Client: A glutamate on one helix of my target, the lipopolysaccharide-assembly protein from Calditrichota, is ringed by hydrogen bonds from a nanobody's CDR2.

The target is: MGWFLKRGTIGAILLLLSGLGCVKYSFRGALPSDIQTIAIPLFEDRSAWVGLQEQLTRDVIDAFIRDNTLQVIESEKDADLLLKGTILSVQRRRTAITAQEVVEEERLVVNVKVECINQHTGKPLWSGNVTEFGVLSGTGSVEENDLAIAEAVEKIVESIVNRTVAAW

The starting nanobody is: DVQLVESGGGLVQAGGSLRLSCAASGFTFSSHLMYWGRQAPGKGREWVSGITAKSSYTAYASSVKGRFTISRDNAKNTLYLQMNNLKPEDTALYYCARGARYDSGRIYWGQGTQVTVSS

How do they meet?

Consultant: All structures and outcomes here are computed, not measured, so real binding may differ. Numbering runs sequentially along each chain, without an antibody scheme. That glutamate is target E154, held by binder T52, A53, K54 and S56. Binder L33, W47, Y57 and A59 lie along the same acidic helix, while CDR3 reaches the strands at target E105 and F133.

Client: The first step is R101->Y. What happens?

Consultant: Predicted affinity is far lower. Binder R101, in CDR3, only grazes target R107 and F133, and the tyrosine variant cannot be placed reliably. Such light contacts do not explain so large a loss.

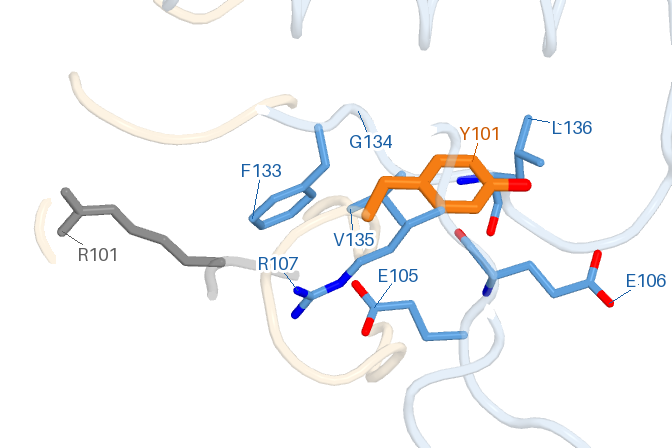
R101->Y laid onto the earlier pose near target R107 and F133, with the old side chain gray, the new one orange and target residues blue. In every panel, a dashed line is a polar contact in that particular model; the text counts only contacts that most of the models share.

Client: What about S56->H + A100->K?

Consultant: The pair lowers predicted affinity and leaves the pose uncertain. Binder S56 hydrogen-bonds to target E154, and A100 in CDR3 brushes target E105, R107, F133 and V135. Histidine might disrupt the bonding, or lysine might repel R107, but their effects cannot be separated.

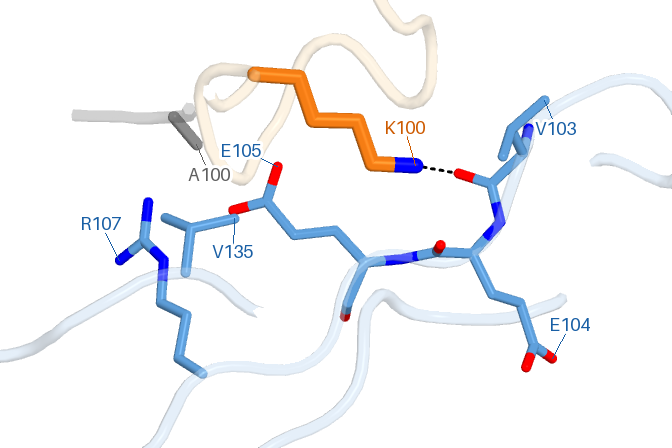
A100->K beside target E105, R107 and V135.

Client: And A100->H alone?

Consultant: Predicted affinity is about the same. Like alanine, histidine only skims target E105, F133 and V135, suggesting room for a ring but no reward for it. The start remains the running best.

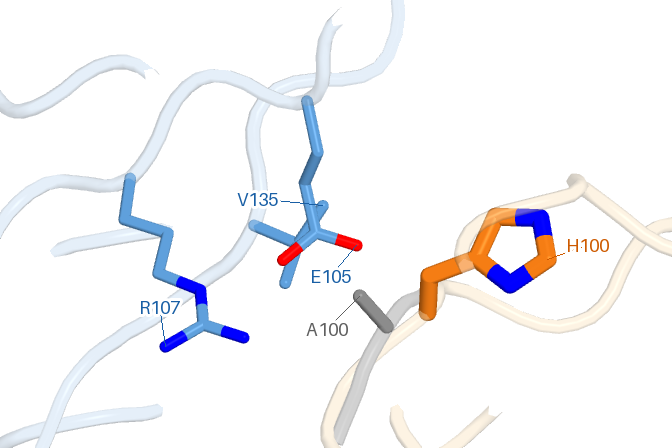
A100->H with target E105, R107 and V135.

Client: How does L33->Y fare in CDR1?

Consultant: It comes out lower in predicted affinity. The leucine rests against target L147 and E151, whereas tyrosine yields no dependable pose. Its ring may be too bulky beside the helix.

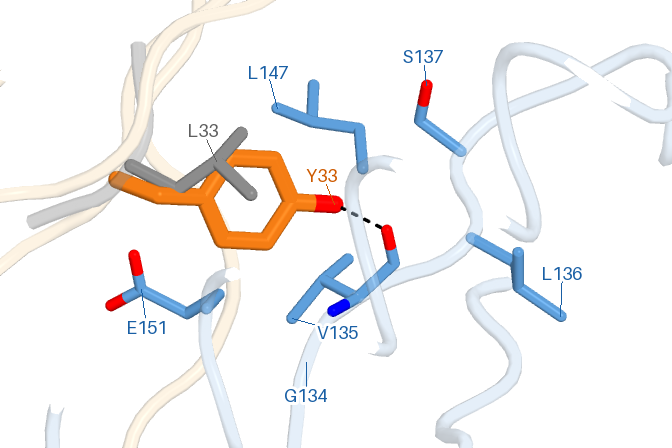
L33->Y near target S137, L147 and E151.

Client: What does Y102->R do in CDR3?

Consultant: Predicted affinity is far higher, making this the running best. Tyrosine lay against target F133, while arginine lightly touches both E132 and F133. Binder I107 gains a backbone hydrogen bond to target E105 and contact with S137, which binder Y35 loses. A positive charge near E132 may help, as may the resettled loop.

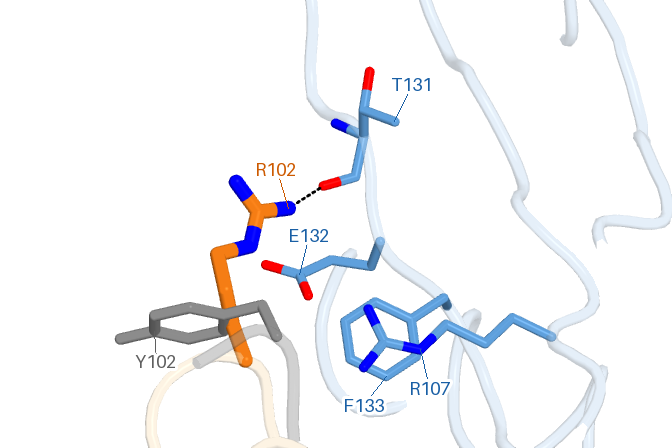
Y102->R beside target E132 and F133.

Client: With R102 carried forward, what about T52->S?

Consultant: That gives much lower predicted affinity. Binder T52 hydrogen-bonds to target E154 while nestling against A150 and E151. Serine keeps the hydroxyl, yet no trustworthy pose emerges. Threonine's methyl group probably fills space against the helix and helps orient the bond.

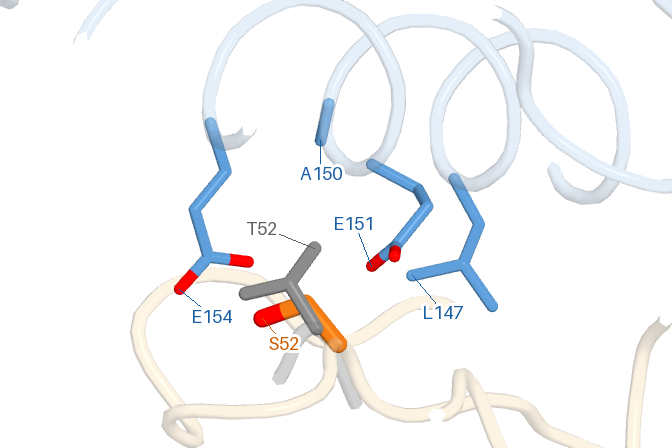
T52->S facing target A150, E151 and E154.

Client: And T52->H + S56->D?

Consultant: Predicted affinity falls far below the running best, with no reliable placement. Both original binder hydroxyls bond to target E154. Histidine may crowd the helix, and aspartate would bring a negative charge up to the glutamate. Either or both could be responsible.

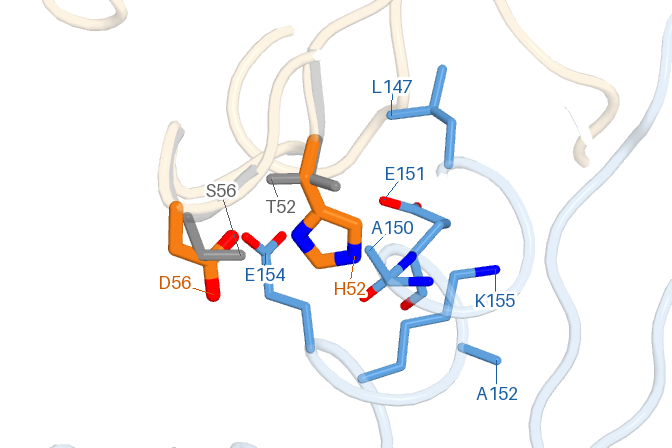
T52->H + S56->D laid onto the earlier pose near target A150, E151 and E154.

Client: How does R101->Y behave next to R102?

Consultant: Again, predicted affinity is far lower. Binder R101 now lies against target K155 despite their like charges. Tyrosine keeps that contact and removes the repulsion, and binder R102 gains a backbone hydrogen bond to target R107. The contacts leave this loss unexplained.

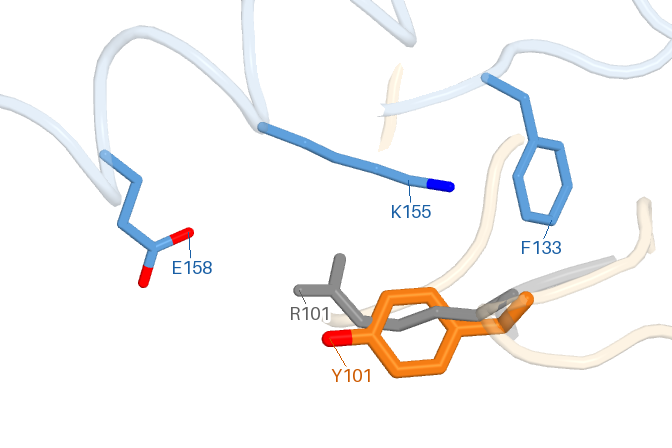
R101->Y near target F133, K155 and E158.

Client: What about R101->K?

Consultant: Lysine lowers predicted affinity. It keeps the charge but only brushes target F133 and K155, where arginine pressed against K155. Charge alone seems insufficient, so arginine's reach and flat guanidinium group may matter.

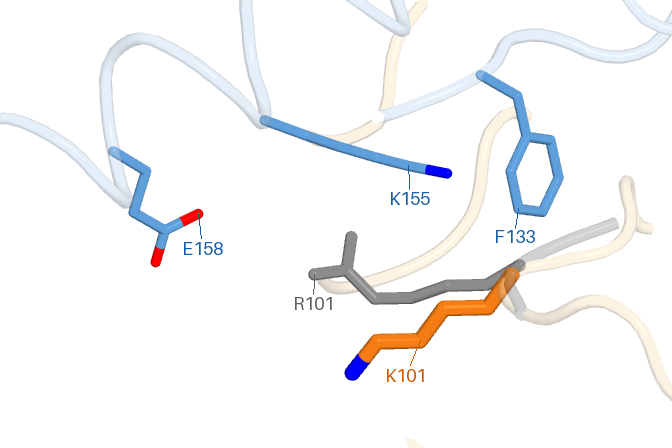
R101->K with target F133, K155 and E158.

Client: Further along CDR3, what does I107->L do?

Consultant: The result is far lower predicted affinity. Isoleucine fits against target E105, V135 and S137 and makes a backbone hydrogen bond to E105. Leucine retains only V135. Both are hydrophobic, so the position of the branch probably matters.

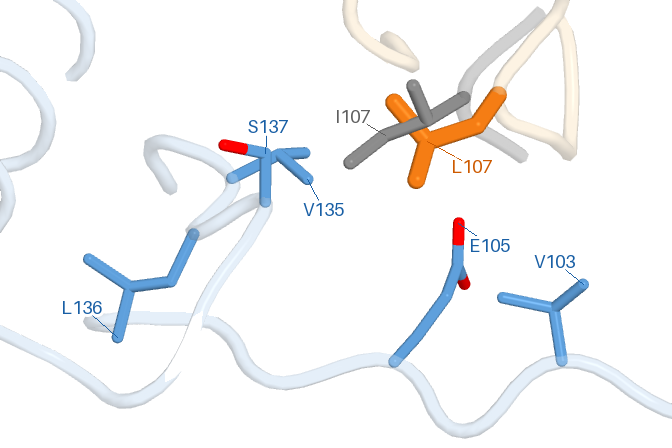
I107->L beside target E105, V135 and S137.

Client: And I107->S?

Consultant: Predicted affinity is lower. Serine holds no lasting contact with the target. Binder Y35 also loses target L147 and its hydrogen bond to the V135 backbone, touching S137 instead. Serine seems too small and polar here, though the contacts do not explain why leucine costs more.

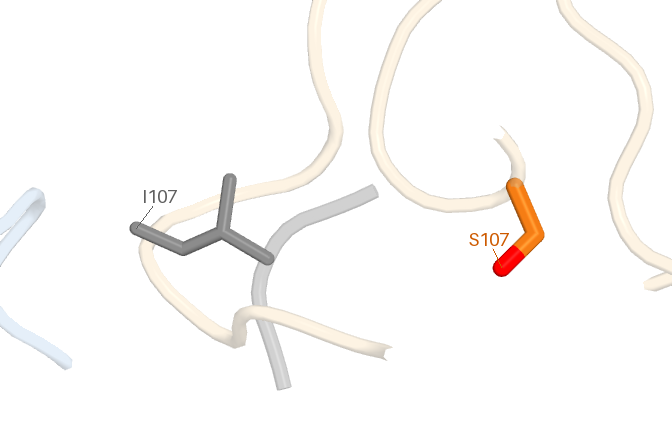
I107->S with the old binder laid onto the new pose and no target residue close enough to draw.

Client: Back in CDR1, how does L33->T fare?

Consultant: Predicted affinity is higher, and T33 joins R102 in the running best. Threonine gives up leucine's contact with target L147 but stays against E151 and adds a hydrogen bond to it. Binder Y35 loses its bond to the target V135 backbone. A compact hydrogen-bond donor appears to suit this acidic spot better than leucine or bulky tyrosine.

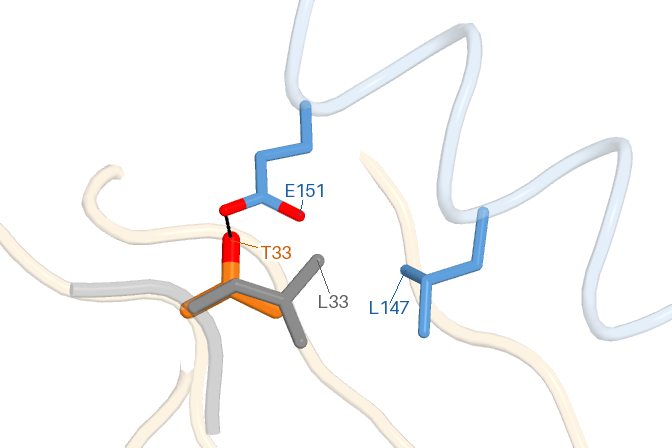
L33->T against target L147 and E151.

Client: What happens with R106->E + I107->P?

Consultant: Together they make predicted affinity much lower. Binder R106 and I107 both lean on target E105, with I107 also touching V135, and neither replacement keeps a stable contact. Glutamate may repel E105, while proline restricts the backbone and lacks an amide hydrogen to donate. This step isolates neither mutation.

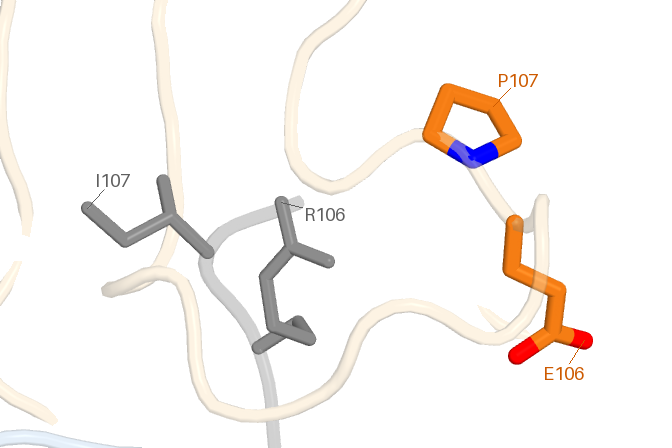
R106->E + I107->P with the old binder laid onto the new pose and no target residue near enough to show.

Client: And R102->Y + G105->D?

Consultant: This pair has higher predicted affinity and becomes the running best. Binder R102 had formed a salt bridge with target E132. The restored tyrosine only grazes target R107 and F133, and binder R101 takes over that bridge. Binder A100 gains contact with target F133 and a backbone hydrogen bond to K155.

Binder D105 keeps glycine's backbone bond to target R107 and may complement its charge. Neither mutation can take sole credit, especially since arginine beat tyrosine at 102 earlier.

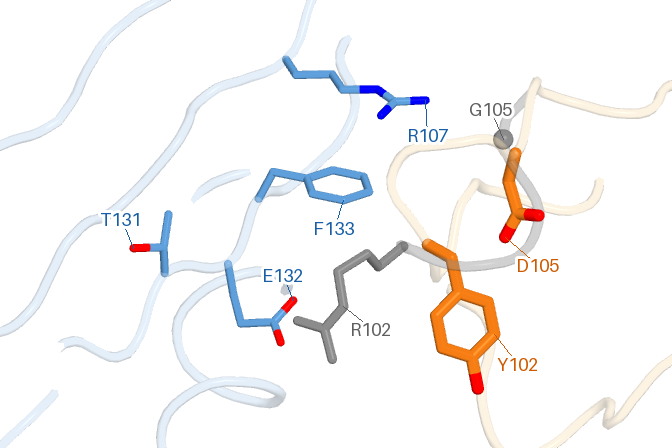
R102->Y + G105->D near target R107, E132 and F133.

Client: What about A53->H + R101->Q?

Consultant: Predicted affinity ends up lower. In CDR2, H53 keeps alanine's backbone bond to target E154 and adds hydrogen bonds to E154 and E158, while binder K54 gains a salt bridge to E158. However, binder Q101 loses arginine's bridge to target E132 and backbone bond to K155. That loss plausibly outweighs the gains, consistent with the other R101 mutations, but H53 is never tested alone.

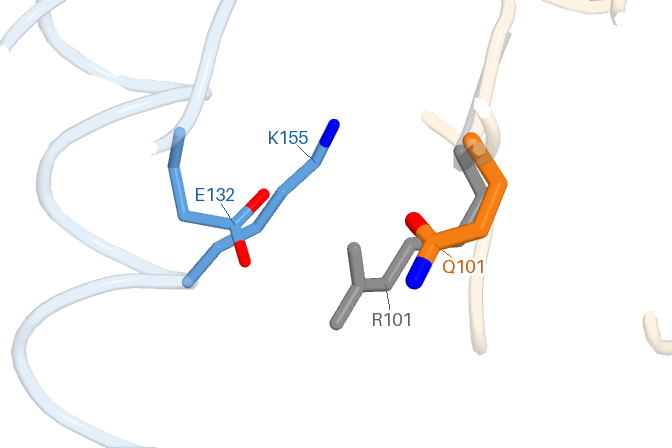
R101->Q beside target E132 and K155.

Client: Which design is best overall?

Consultant: The one carrying L33->T + G105->D, with position 102 back at tyrosine. Its predicted affinity is far higher than the start's, and its interface is modelled with confidence.

Its sequence is: DVQLVESGGGLVQAGGSLRLSCAASGFTFSSHTMYWGRQAPGKGREWVSGITAKSSYTAYASSVKGRFTISRDNAKNTLYLQMNNLKPEDTALYYCARGARYDSDRIYWGQGTQVTVSS

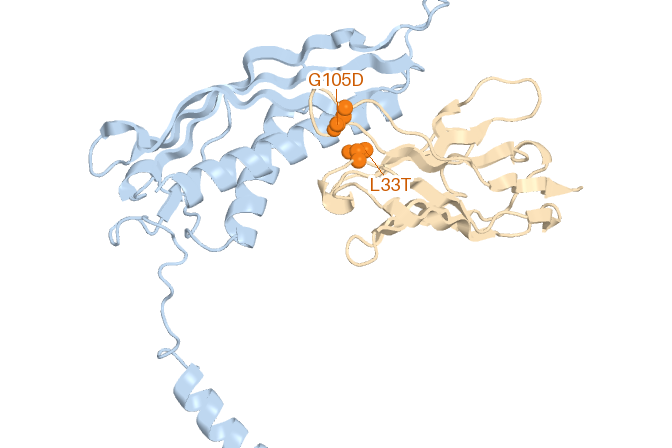
The whole final complex, with the target pale blue, the binder pale orange and side chains that differ from the start as orange spheres.

Client: So what does this target want from a binder?

Consultant: Along the acidic helix, the predictions favor small hydroxyl side chains: binder T33 for target E151, and binder T52 and S56 for target E154. Binder Y35, W47, Y57 and A59 cover target L147, and framework K65 pairs with target E143.

At the strands, they favor arginine at binder 101, reaching target E132, and isoleucine at binder 107, against target E105 and V135. Binder D103 pairs with target R93 and R107, with binder D105 alongside. The preference at binder 102 seems to depend on its neighbors.

On the binder, the predictions argue against tyrosine at 33, replacing R101, and even the conservative-looking T52->S and I107->L. Acidic residues facing target E154 or E105 also look unfavorable, though that evidence comes only from paired mutations.